Designing a minibinder against a UPF0033 domain-containing protein

An exposed methionine sits amid a largely helical, hydrophobic patch on the target, a UPF0033 domain-containing protein from Sulfolobaceae. A 91-residue minibinder faces this patch with its third and fourth helices. None of these binders has been made or tested, so every structure and outcome is a prediction.

Target sequence: MEELNLLDLECPEPFMRVAAKLMKMKEGKLKVTFRDPKCDEMIMEAVKLMDCKVLEHSSNNGTFTLVLEKSNAPGNENKVQELGGC

Starting binder: GEEDIIEEFRELLDLLIKFLEEESEEIFEKIAEQAKKIRKNISDDASFNMRIMRIGISDVIEQKQIGKPEESVSMLKTFKDLIEEFLEAQQ

That methionine is the target's M23, initially touched by binder residues N49, I52, M53, L82 and F86. Every mutation is in the binder, and each design is built on and compared with the template, the best design so far.

1. Is K77R likely to make the binder stickier toward the target? No, binding is likely about the same, and the template keeps K77. Lysine and arginine both carry a positive charge, and neither makes steady contact with the target from this spot on helix 4. Elsewhere, binder I55 picks up target M42, without evident benefit.

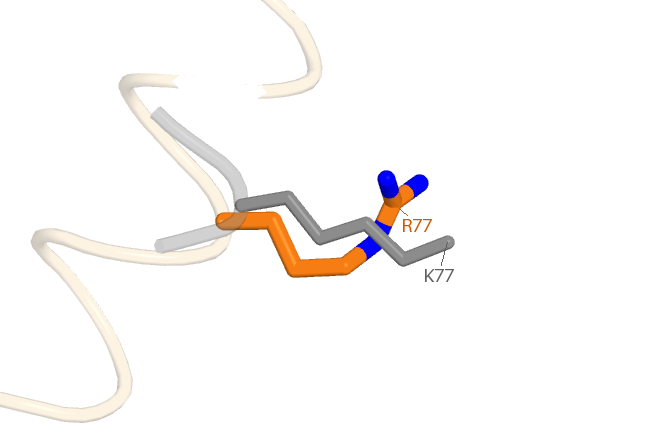
K77R is shown with the old side chain gray and the new one orange; target residues, otherwise blue, are too distant to appear. Dashes in these pictures mark polar contacts in a single prediction; the text counts only contacts that most of the models share.

2. Is the design with F48Y and E85Q better, worse or a tie? A predicted tie, so neither mutation is kept. On helix 3, tyrosine preserves the ring's contact with target L49 and adds target G84. On helix 4, glutamine lies against target A20 and K24 as glutamate does, hinting that the negative charge is dispensable.

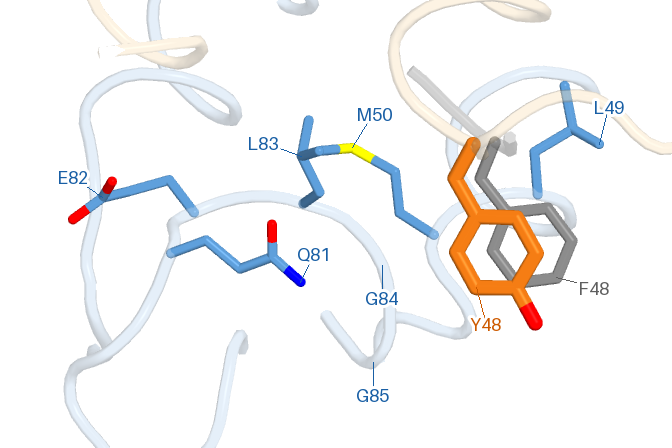
F48Y is shown with target L49, M50 and the stretch from Q81 to G85.

3. If R51Y and D59W are made, does binding suffer? Yes, predicted binding suffers badly, and both are dropped. On helix 3, Y51 loses the arginine's contact with target L49, while W59 keeps target P12 but trades M42 for M16. The binder shifts, and its F86 leaves target M23. The bulky tryptophan may force that movement, but the two mutations' effects cannot be separated.

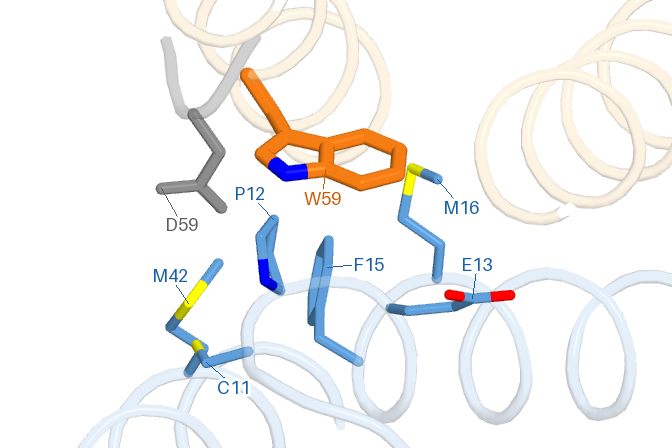
D59W is shown with target C11, P12, E13, F15, M16 and M42.

4. If we swap in E85W, does the binder hold onto the target any differently? Yes, it is predicted to lose much of its hold, so E85 stays. The glutamate on helix 4 rests against target A20 and K24, whereas the tryptophan design has no reliable placement. A large, rigid ring may not fit where a flexible polar chain does.

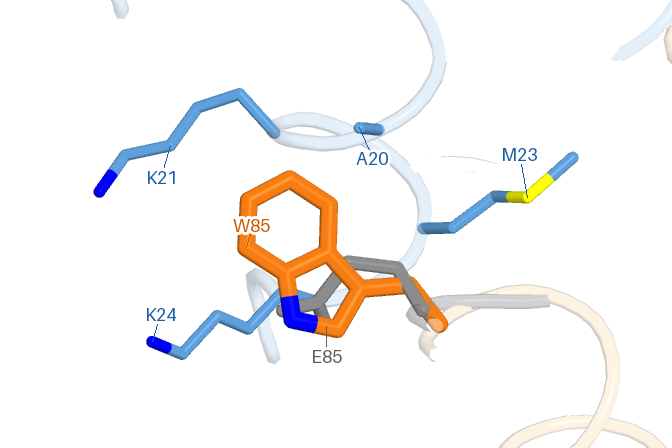
E85W is shown with target A20, K21, M23 and K24.

5. How does T78Y affect the bound state? The modelled complex is destabilised, and T78 is retained. This helix 4 threonine touches target E13, M16 and R17 and hydrogen-bonds to E13. Tyrosine keeps the packing and reaches target L9, but gives up the hydrogen bond. That loss may outweigh the gains, which include a backbone hydrogen bond from binder M75 to target E13.

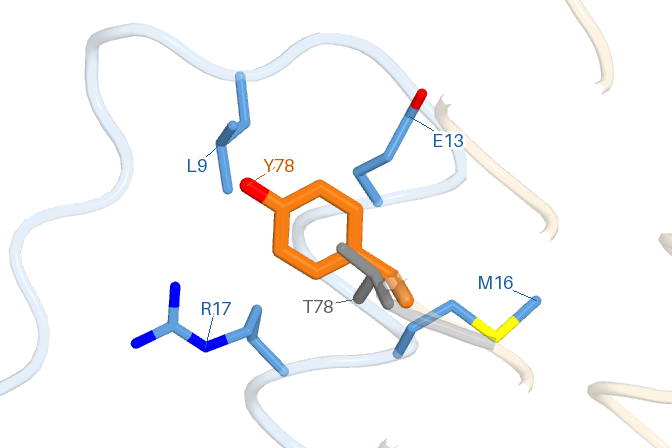
T78Y is shown with target L9, E13, M16 and R17.

6. Is M53Y likely to make the binder stickier? No, likely far less sticky, and the template is unchanged. M53 on helix 3 nestles against target M23, but with tyrosine there, no dependable bound arrangement emerges. Methionine can bend around a neighbour in a way that a stiff ring presumably cannot.

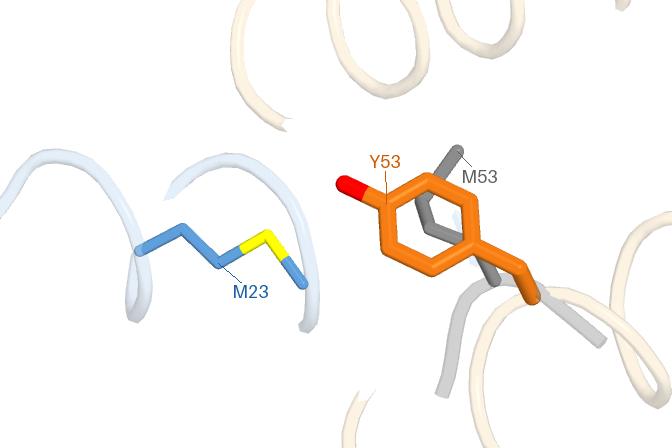
M53Y is shown with target M23.

7. Does F79I count as better, worse or a tie? Worse, by a wide predicted margin, so F79 stays. Both side chains reach target M16 from helix 4, but with isoleucine, binder F86 loses target M23. The smaller, branched side chain may support this face of the helix less well than a flat ring.

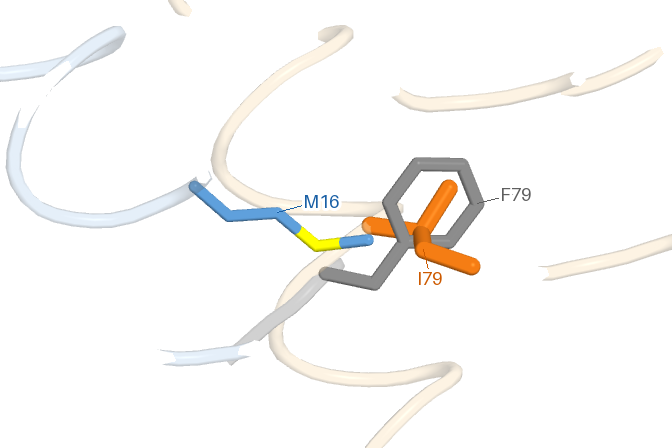
F79I is shown with target M16.

8. If N49Y is made, does binding suffer? No, predicted binding actually improves, and this design becomes the template. Asparagine on helix 3 touches only target M23. Tyrosine keeps that contact, extends to target M50 and hydrogen-bonds to target K70. It plausibly suits the spot because its ring can cover the methionines while its hydroxyl finds a polar partner.

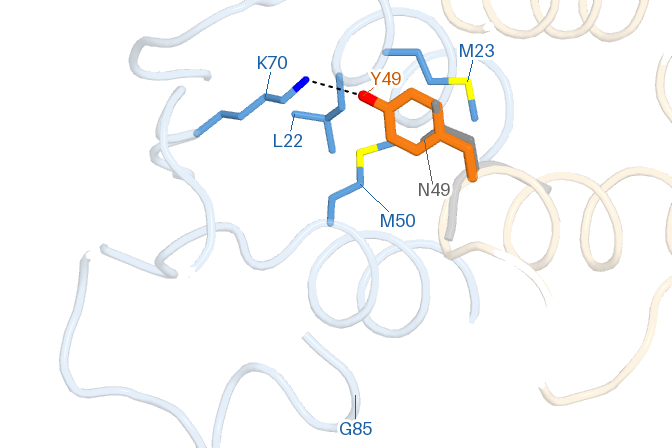
N49Y is shown with target L22, M23, M50, K70 and G85.

9. With F79L swapped in, does the binder hold on any differently? Yes, its computed hold weakens, and the mutation is discarded. Leucine on helix 4 still meets target M16, but binder I52 loses a contact with target F15. Since leucine is also hydrophobic, the size or shape of phenylalanine seems to matter.

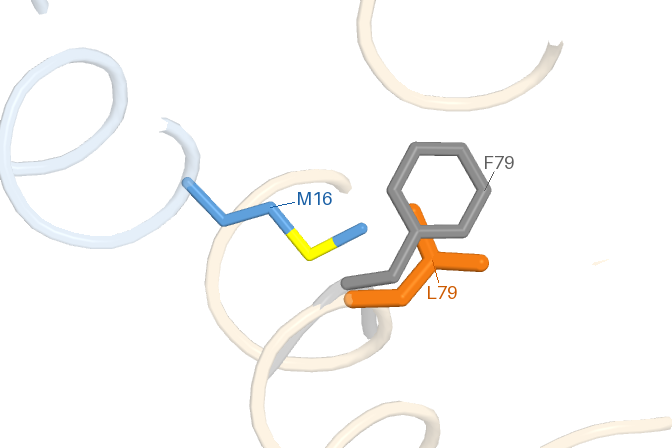
F79L is shown with target M16.

10. What does F86T do to the bound state? It is predicted to destabilise it greatly, so F86 remains. Threonine on helix 4 still touches target M23, but offers much less nonpolar surface than the ring, a likely reason for the decline. Binder Y49 also loses target M50 and binder I52 loses target F15, although binder F48 gains target M50.

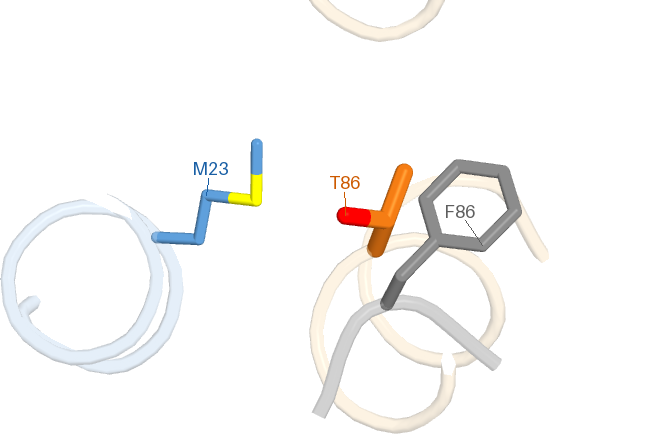
F86T is shown with target M23.

11. Are G56S and L82Y likely to make the binder stickier? No, likely much less sticky, and neither is adopted. In the template, G56 on helix 3 just grazes target F15 and M16, while L82 on helix 4 sits among target M16, A19, A20 and M23. The new design cannot be placed with confidence. Both mutations add bulk and a hydroxyl to hydrophobic surroundings, so either could be responsible.

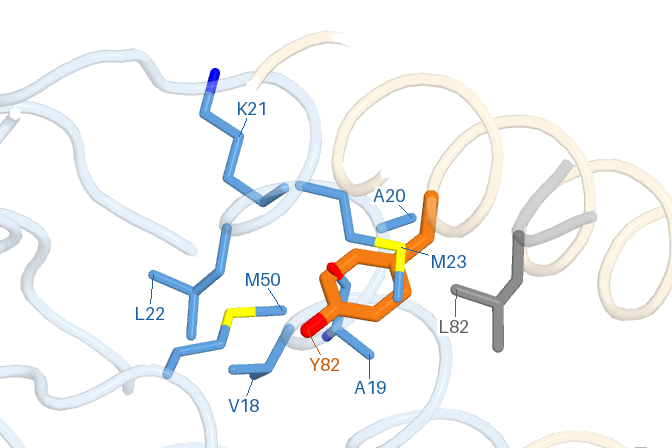
L82Y, laid onto the earlier design's pose, is shown with target V18 through M23 and M50.

12. Is L82M better, worse or a tie? Worse, according to the prediction, and L82 is kept. Methionine on helix 4 preserves the contacts with target M16, A19 and A20 but misses M23. Leucine's forked end probably spans this hydrophobic surface better than an unbranched, more mobile chain.

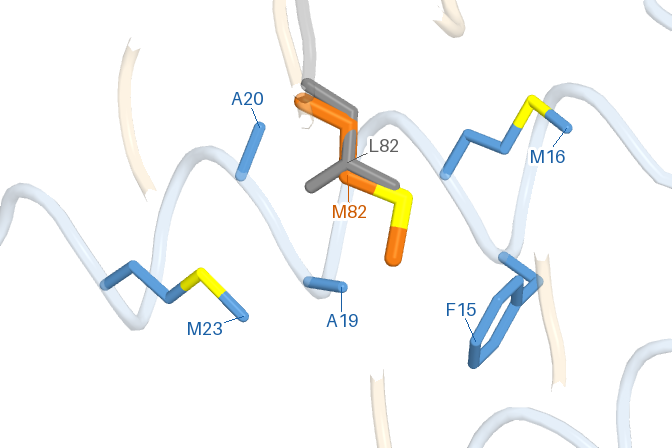
L82M is shown with target F15, M16, A19, A20 and M23.

13. If R51V and E85P are made, does binding suffer? Yes, it is expected to suffer severely, and the template stands. R51 on helix 3 leans on target L49, and E85 on helix 4 on target A20 and K24, but their replacements yield no trustworthy complex. Proline interrupts helical hydrogen bonding, and valine is short and a poor helix former, so either or both may contribute.

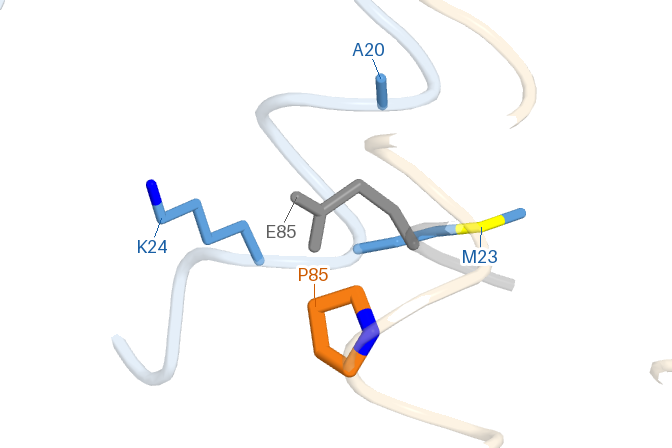
E85P, laid onto the earlier design's pose, is shown with target A20, M23 and K24.

14. If we swap in G56V, does the binder's hold change? Yes, its predicted hold falls sharply, so G56 stays. Glycine only brushes target F15 and M16, yet with valine the binder finds no convincing position. The absence of a side chain may be what lets helix 3 approach closely, so a light contact need not mean spare room.

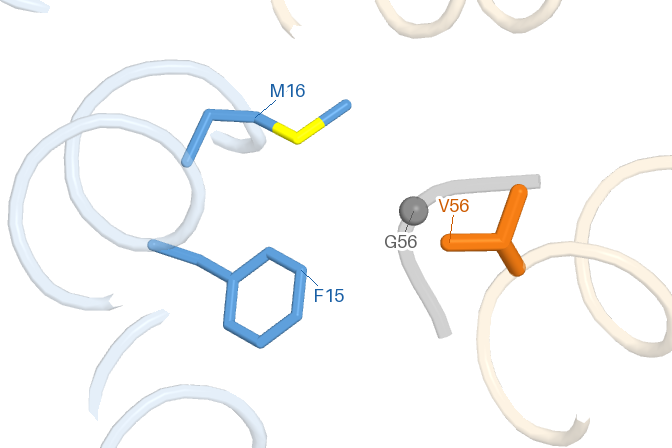
G56V is shown with target F15 and M16.

15. How does F79I affect the bound state now that the template carries Y49? The modelled complex is again strongly destabilised, and F79 remains on helix 4. Isoleucine still touches target M16, and this time no contact is lost elsewhere. The contacts do not explain the result, which suggests that the loss at binder F86 in design 7 is not the whole story.

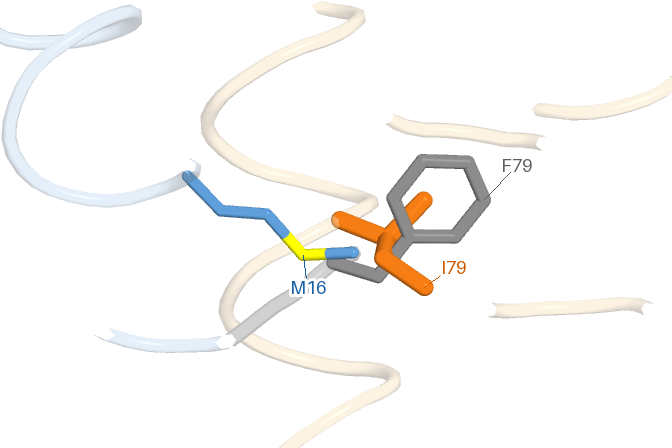
F79I is shown beside target M16.

16. Are F48P and A89L likely to make the binder stickier? Yes, likely stickier, and both enter the template. Proline keeps the contact with target L49 and may be tolerated because it sits near the start of helix 3. On helix 4, leucine reaches target M23, whereas alanine has no steady contact. That added packing is a plausible source of the gain, but neither mutation is tried alone.

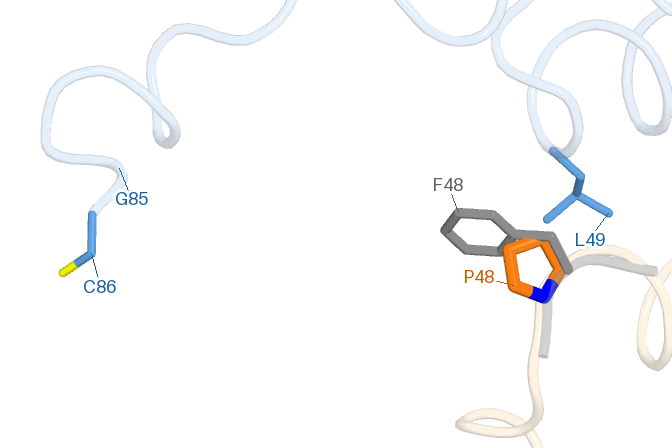
F48P is shown with target L49, G85 and C86.

17. Does K64L come out better, worse or tied? Better in the prediction, and it joins the template. Neither side chain makes steady target contact from this helix 3 position, so the effect appears indirect. Binder D59 gains a salt bridge to target K38, and binder V60 meets target M16. Meanwhile binder Y49, I52 and M75 lose target M23, F15 and M16, respectively. The helices may settle differently, though the contacts do not show why.

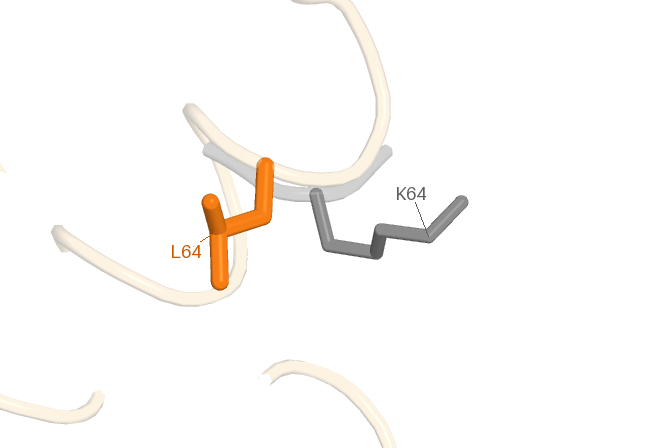
K64L is shown with no target residue near enough to draw.

18. If S74R is made, does binding suffer? No, predicted binding holds roughly steady, and the template keeps S74. Serine on helix 4 hydrogen-bonds to target E13, while arginine forms a salt bridge with it and lies against both it and target L9. However, binder T78 loses its hydrogen bond and packing with target E13, so the gain and loss may cancel.

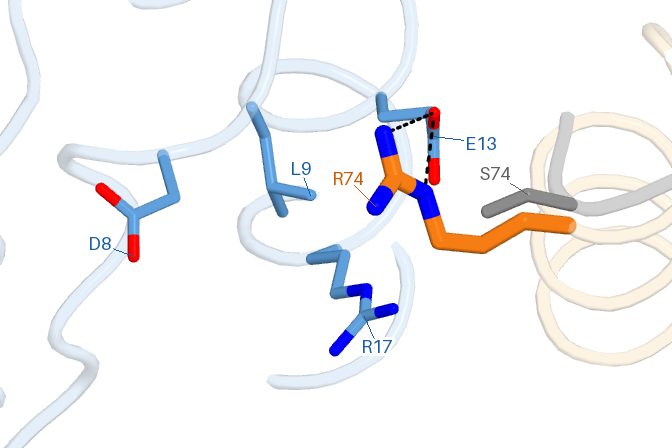
S74R is shown with target D8, L9, E13 and R17.

The best overall is design 17, which carries F48P, N49Y, K64L and A89L. It is predicted to bind far better than the starting binder, and its interface is modelled with confidence.

Final binder: GEEDIIEEFRELLDLLIKFLEEESEEIFEKIAEQAKKIRKNISDDASPYMRIMRIGISDVIEQLQIGKPEESVSMLKTFKDLIEEFLELQQ

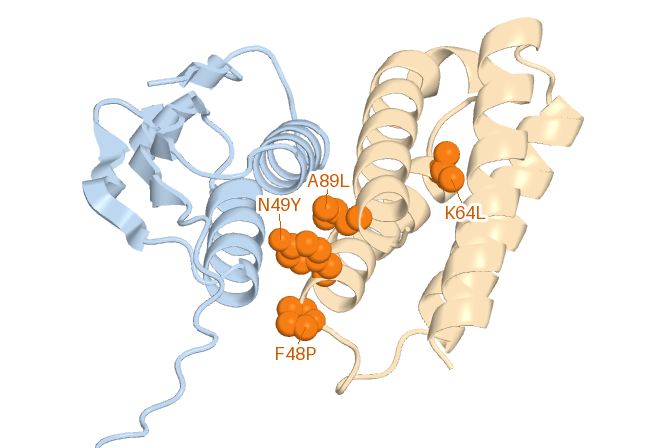
The final complex is shown with the target pale blue, the binder pale orange and the side chains that differ from the start as orange spheres.

What does this target want from a binder? The predictions favor closely fitted hydrophobic side chains over its methionine-rich face. On helix 3, binder I52 covers target M23, A46, L49 and M50, binder I55 covers target F15, M42 and E45, and a tyrosine at 49 reaches target M50. On helix 4, they favor phenylalanine at 79 against target M16, leucine at 82 spanning target M16 to M23, and phenylalanine at 86 against target M23. Leucine at 89 is favored together with proline at 48, as is leucine at 64, outside the direct contacts.

Around that core, the predictions favor polar partners for the target's charges. Binder S74 and T78 hydrogen-bond to target E13, and binder D59 and E62 form salt bridges with target K38.

They argue against enlarging binder G56, putting large rings at 53, 78 or 85, exchanging L82 for methionine, or replacing the rings at 79 and 86 with smaller side chains. On this surface, the modelled fit seems to depend on each side chain's shape as well as its hydrophobicity, and a new contact may bring nothing if it displaces an existing one.